# A minibinder against the acetyltransferase WcaF

A tryptophan on a short helix, next to a proline and close to a tyrosine, is the landmark of this site on WcaF, a colanic acid biosynthesis acetyltransferase from Bacteroides. All structures and binding effects described here come from prediction rather than measurement.

Target sequence: MVRLFGAKIDWNVSLHPTVTIDYPWNLEMKDRSSLGEHCWAYAMASISIGKLSCIGKDVYLLTGSHDIEKNTFDLVTKPIVIGDGCWIATASTVLPNVTIGDYSVIGANSVVCKNVDSYCVVGGNPAKFIKKRIIKE

Starting binder, 78 residues: DKAYEEFKRLYDRAMELGMKAARSKDDKEAIRLYEEGVRIFKEADEKLKEKIDNPLFMNALRKRIKKFKAAIEKIRRR

Computed backbone of the complex, before any changes:
């Protein structure tokens, strides 16, 4: 296992060259996780991606937002945690303060603004529960 | 490691300038802020490129230089 200083990147991770990572010291990627083409990891707060998780093309992981309860729209930053064995499909956006439980699937073109339990398939904008994920060999 | 702490300090400073530029209603001020951010990123690149061996850090910095320059060009064309 090789860990790069500052960023916690395990040995067998895959990062497409078109990926944008901001504040790279806040990004952690575990073994065999991946970020696909044109992903944006906006890590003002920490982003953690568990082992075997596949982040699809054009996925945005956004740890920053603004407080709509203030006329000044103050900056708010909160972390994102993606568990093990997750698949986040193409063109989805994960918003601040979201934990996606292990072995869950986010359908394409979804906006995830709430935590997702393990072994769940969710989708849409805002993303909603679709079904349990049943894994068969 | 002092090189990585210096990188973070310069990167944060430049990013703050970019965020301020993006919210500015004054095109001349926005361009000035983006240009200062680019200057800081270039300083970090020159000082730290041989001291930072993590390619994710230098790539993040260089991508931001391109984005700030593109933002300047966009403002100049309107």
């Amino acid at each position: 296992m090789v860990r790069l200083f500052g960023a916690k990147i395990d040995w067998n991770v895959s990062l497409h060259p078109t990926v944008t990572i901001d504040y790279p010291w806040n990004l952690e990627m575990k073994d065999r996780s991946s970020l696909g083409e044109h992903c944006w990891a906006y890590a003002m707060a920490s982003i953690s991606i568990g082992k075997l998780s596949c982040i699809g093309k054009d996925v945005y992981l956004l740890t920053g937002s603004h407080d709509i309860e203030k006329n000044t729209f103050d900056l708010v930053t909160k972390p994102i945690v993606i568990g093990d064995g997750c698949w986040i499909a193409t063109a989805s956006t994960v918003l601040p303060n979201v934990t996606i439980g292990d072995y869950s699937v986010i359908g394409a073109n979804s906006v995830v603004c709430k935590n997702v339990d393990s072994y769940c398939v969710v989708g849409g904008n805002p993303a909603k529960f679709i079904k349990k994920r049943i894994i068969k060999e | 490691d002092k090189a990585y702490e210096e990188f973070k300090r310069l990167y944060d400073r430049a990013m703050e300038l970019g965020m301020k530029a993006a919210r500015s209603k004054d095109d001349k001020e926005a361009i000035r802020l983006y240009e200062e951010g680019v200057r800081i990123f270039k300083e970090a690149d020159e000082k730290l490129k041989e001291k930072i061996d993590n390619p994710l850090f230098m790539n993040a910095l260089r991508k931001r230089i391109k984005k700030f320059k593109a933002a300047i060009e966009k403002i100049r064309r309107r």

The binder meets the target mainly through its first and third helices. Each design adds one mutation to the incumbent, the best binder so far, and mutated positions always belong to the binder.

## Valine in place of Lys8

The Val8 design is predicted to show weaker binding than the incumbent. Both residues pack on the target's Trp25 from helix 1, but lysine's long chain may cover the ring better than a short, branched one.

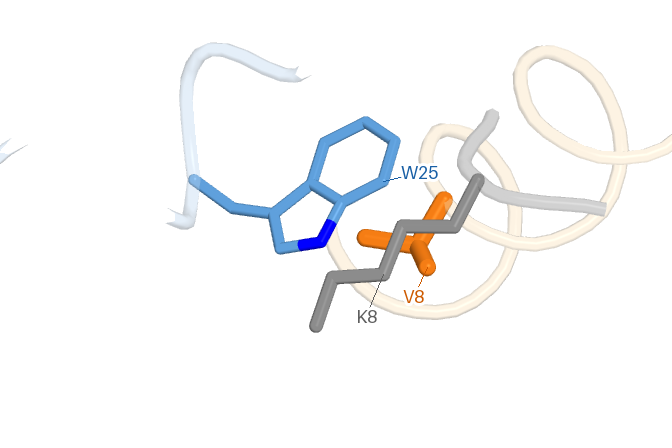
Valine in place of Lys8 beside Trp25, with the old side chain gray, the new one orange and target residues blue. Here and below, any dashes link polar atoms that lie close in one sampled model; the description keeps to bonds found in a majority of the models.

## Glutamate in place of Phe57

Here glutamate sharply lowers predicted binding. Phe57, on helix 3, packs on the target's Gly6, Pro24 and Trp25, whereas glutamate keeps only Pro24, and the binder's Leu56 slips off the target's Ile9 and Leu15. A carboxylate probably suits this nonpolar patch poorly.

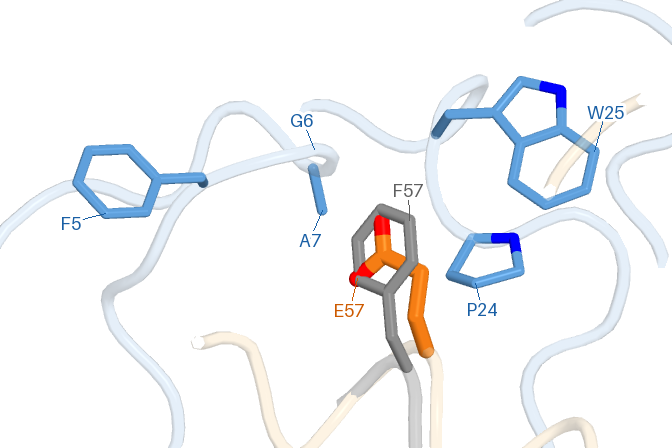
Glutamate in place of Phe57, with the target's Gly6, Pro24 and Trp25.

## Aspartate in place of Ala60

For the Asp60 design, we'd expect binding far weaker than the incumbent's. Ala60 rests on the target's Pro24 from helix 3. The mutant cannot be placed reliably, so any explanation is tentative, but a negative charge near the target's Asp22 could be costly.

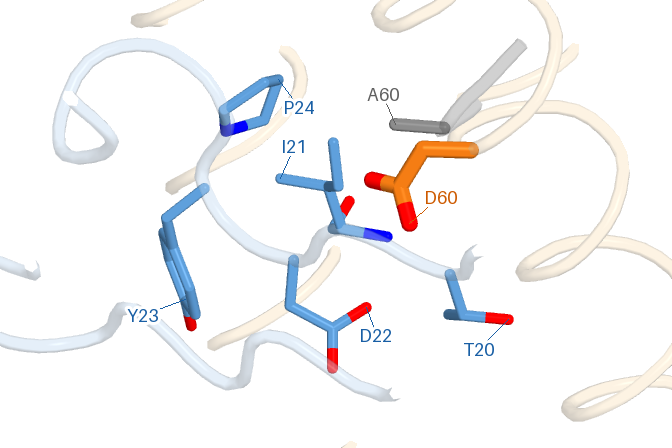
Aspartate in place of Ala60, with target residues Thr20 to Pro24.

## Threonine in place of Asp12

Consider threonine at position 12, on helix 1: predicted affinity rises, and this design becomes the incumbent. Both side chains only graze the target's Tyr23 and Trp25, so local contacts do not explain the gain. Farther along the helix, the binder's Met19 now packs on the target's Met44.

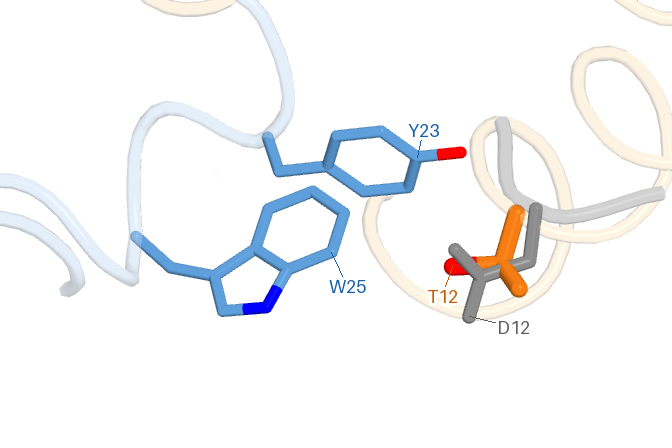
Threonine in place of Asp12, near the target's Tyr23 and Trp25.

## Serine in place of Ala60

The Ser60 design is predicted to show stronger binding, and it takes over as incumbent, keeping Thr12. Serine retains the packing on the target's Pro24 and adds a hydrogen bond to the backbone of Ile21, while the binder's Tyr11 also reaches Pro24. A hydroxyl seems to add a polar contact without crowding.

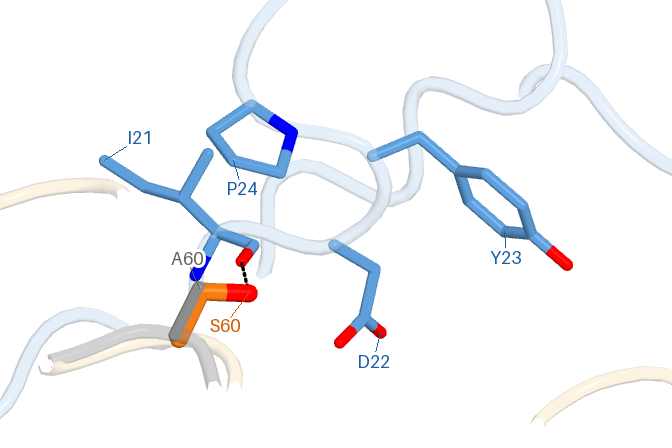
Serine in place of Ala60, with target residues Ile21 to Pro24.

## Phenylalanine in place of Tyr4

Here phenylalanine keeps predicted binding steady, and the incumbent stays. The ring, early in helix 1, trades the target's Phe5 for Gly6 and Trp25. The binder's Tyr11 loses its hydrogen bond to the target's Asp22, with no evident net cost.

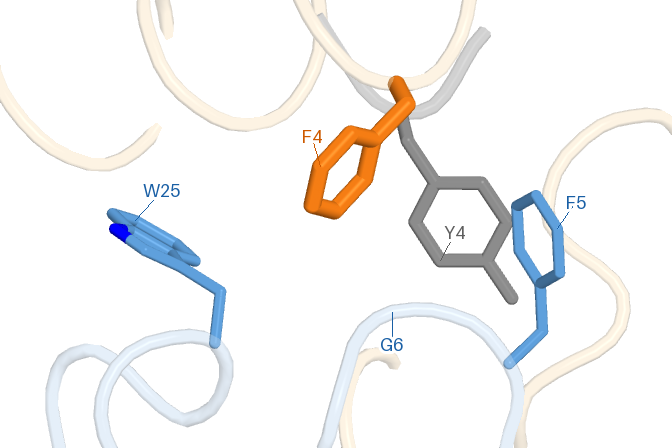
Phenylalanine in place of Tyr4, with the target's Phe5, Gly6 and Trp25.

## Glutamine in place of Ser60

With Gln60, we'd expect much weaker binding than the incumbent's. Glutamine still hydrogen-bonds to the backbone of the target's Ile21, but packs on that residue instead of Pro24. The bond alone is apparently insufficient when the side chain is this long.

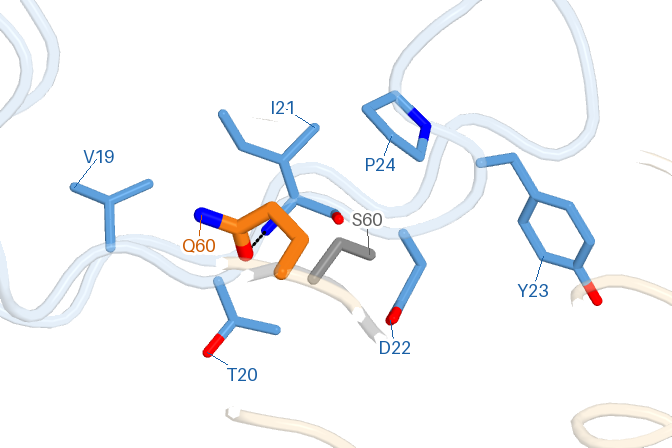
Glutamine in place of Ser60, with target residues Val19 to Pro24.

## Glycine in place of Ser60

Consider glycine at position 60: modelled affinity falls. It only brushes the target's Ile21, and Pro24 loses its packing with both this position and the binder's Tyr11. Removing the side chain forfeits the hydrogen bond and may also loosen the helix.

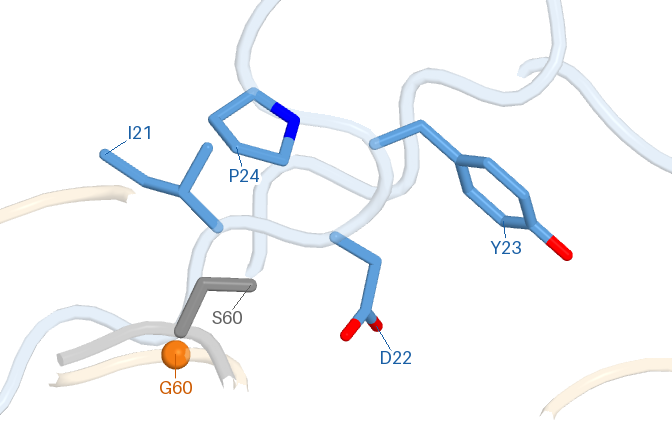
Glycine in place of Ser60, with target residues Ile21 to Pro24.

## Histidine in place of Ser60

The His60 design is expected to show far weaker binding than the incumbent. The ring packs on the target's Ile21 but gives up serine's hydrogen bond and Pro24 contact, and the binder's Leu56 leaves the target's Leu15. As with glutamine, bulk is the likely problem.

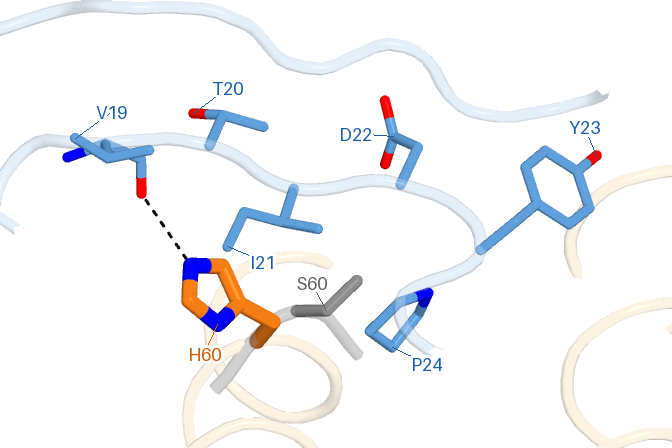
Histidine in place of Ser60, with target residues Val19 to Pro24.

## Arginine in place of Lys67

Here arginine leaves predicted binding about level, so Lys67 stays. Either residue makes only glancing contact with the target's Thr20 from helix 3, and exchanging positive charges at the rim plausibly matters little.

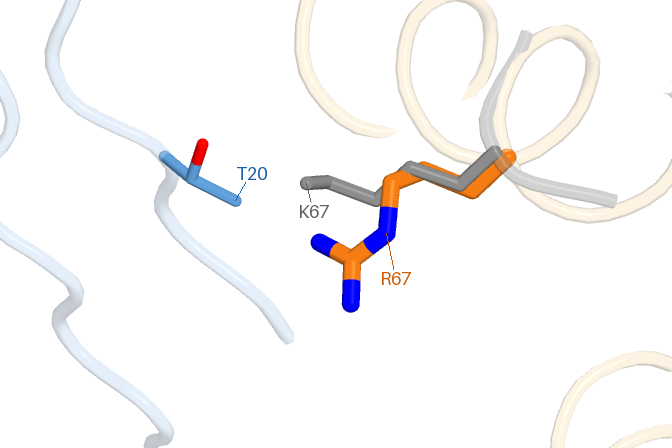
Arginine in place of Lys67, near the target's Thr20.

## Arginine in place of Phe57

For the Arg57 design, we'd expect binding well below the incumbent's. Like glutamate, arginine keeps the target's Pro24 but loses Gly6 and Trp25, and the binder's Leu56 again leaves the target's Leu15. That both charges fare badly suggests the patch needs an uncharged partner.

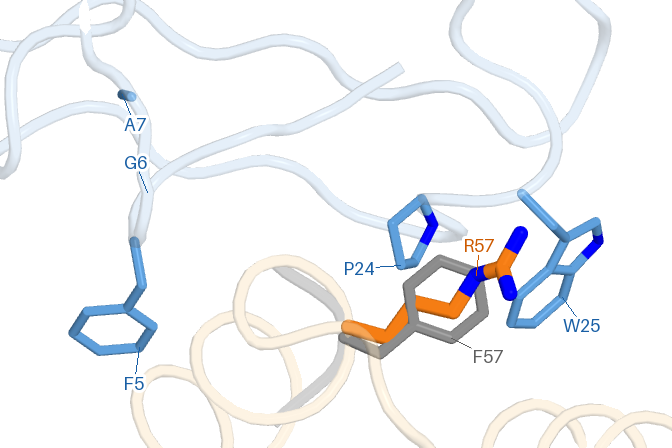
Arginine in place of Phe57, with the target's Gly6, Pro24 and Trp25.

## Tyrosine in place of Lys63

Consider tyrosine at position 63, on helix 3: computed affinity drops. Lysine hydrogen-bonds to the target backbone at Pro17, Thr18 and Val19, while tyrosine simply packs on Thr20. The lost bonds, an awkwardly large ring or both could be responsible.

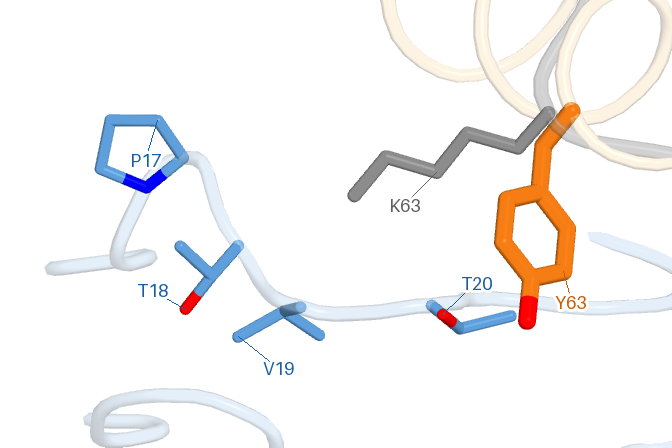
Tyrosine in place of Lys63, with target residues Pro17 to Thr20.

## Tryptophan in place of Lys8

The Trp8 design is predicted to show much weaker binding than the incumbent. Lysine lies against the target's Trp25, but the mutant has no dependable modelled position, leaving its contacts unknown. Together with valine, it hints that a slender, flexible chain fits best.

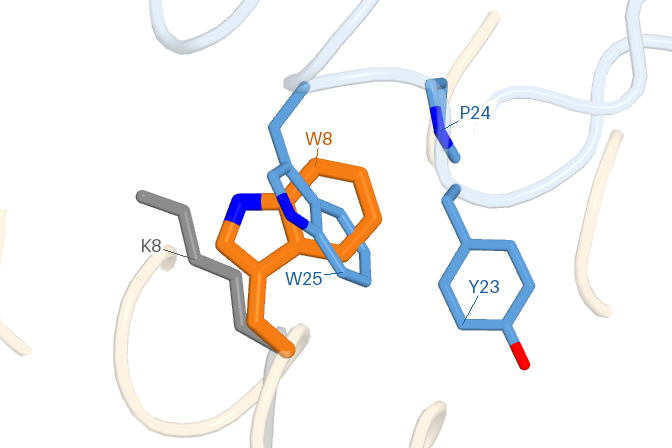
Tryptophan in place of Lys8, laid onto the earlier design's pose beside the target's Tyr23, Pro24 and Trp25.

## Asparagine in place of Tyr4

Here asparagine holds predicted binding steady, and the incumbent is retained. Tyrosine's packing on the target's Phe5 disappears with no lasting replacement, and the binder's Tyr11 again loses its hydrogen bond to the target's Asp22. Neither interaction appears essential.

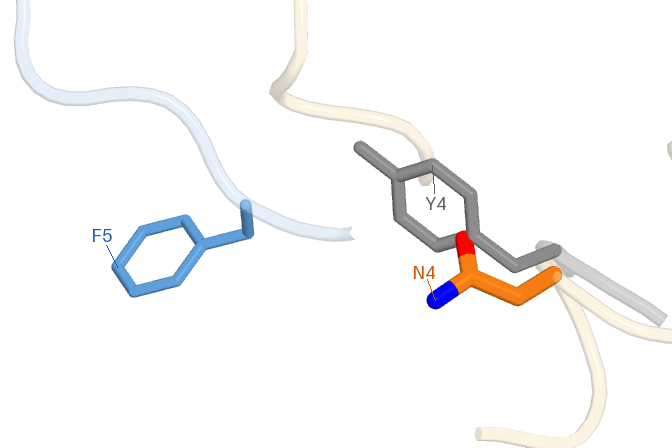
Asparagine in place of Tyr4, near the target's Phe5.

## Histidine in place of Phe57

With His57, we'd expect weaker binding than the incumbent's, though the loss is smaller than with glutamate or arginine. Histidine keeps the target's Pro24 and Trp25 and exchanges Gly6 for Ala7. A flat ring seems to preserve much of the fit, but this one is smaller and more polar.

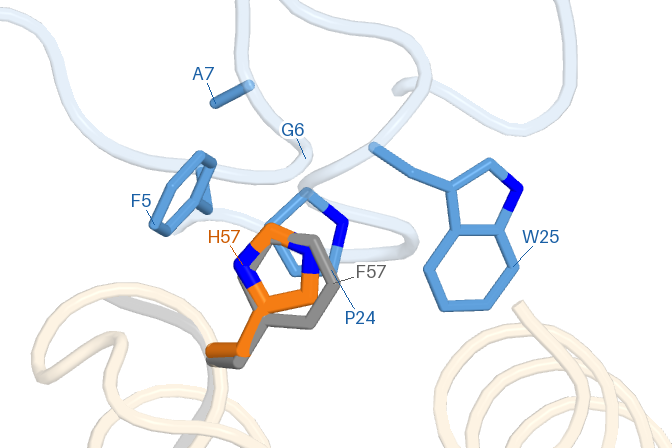
Histidine in place of Phe57, with the target's Gly6, Ala7, Pro24 and Trp25.

## Threonine in place of Lys63

Consider threonine at position 63: predicted affinity is essentially unchanged, and lysine stays. Threonine drops the bonds to the target backbone and just grazes Thr20, on which the binder's Lys67 now packs. Those bonds therefore look dispensable, and tyrosine's loss more likely involves its bulk.

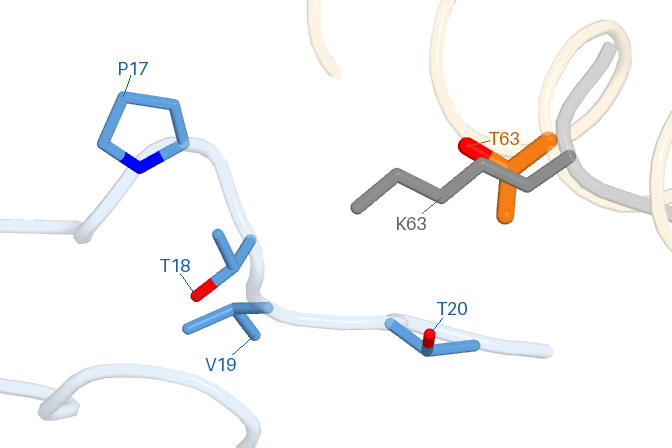
Threonine in place of Lys63, with target residues Pro17 to Thr20.

## What the target wants from a binder

The best design carries threonine in place of Asp12 and serine in place of Ala60. It is predicted to bind better than the starting binder, with a confidently modelled interface.

Final sequence: DKAYEEFKRLYTRAMELGMKAARSKDDKEAIRLYEEGVRIFKEADEKLKEKIDNPLFMNSLRKRIKKFKAAIEKIRRR

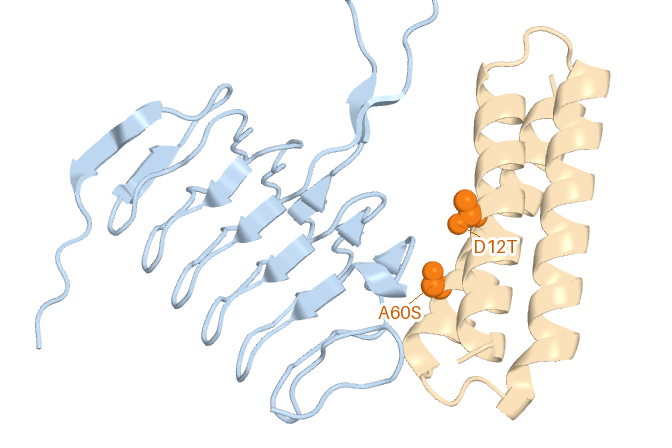
The final complex, with the target pale blue, the binder pale orange and the side chains that differ from the start as orange spheres.

The predictions favor close packing around the target's Pro24 and Trp25. Binder position 57 does best with a nonpolar aromatic ring, and position 8 with lysine's long, slim chain. Position 60 needs a small, neutral side chain, preferably serine, which reaches the backbone of the target's Ile21. Threonine is favored over aspartate at binder position 12, for reasons that remain unclear.

In the model, the binder's Phe7, Tyr11 and Met15 help cover the target's Tyr23 and Trp25, its Leu56 packs on the target's Ile9 and Leu15, and its Arg64 forms a salt bridge with the target's Asp22. None of these binder residues is tested by mutation. Binder positions 4 and 67 tolerate the changes tried, and position 63 accepts threonine.

The predictions argue against either charge at 57, aspartate, glycine or bulk at 60, valine or tryptophan at 8, and tyrosine at 63.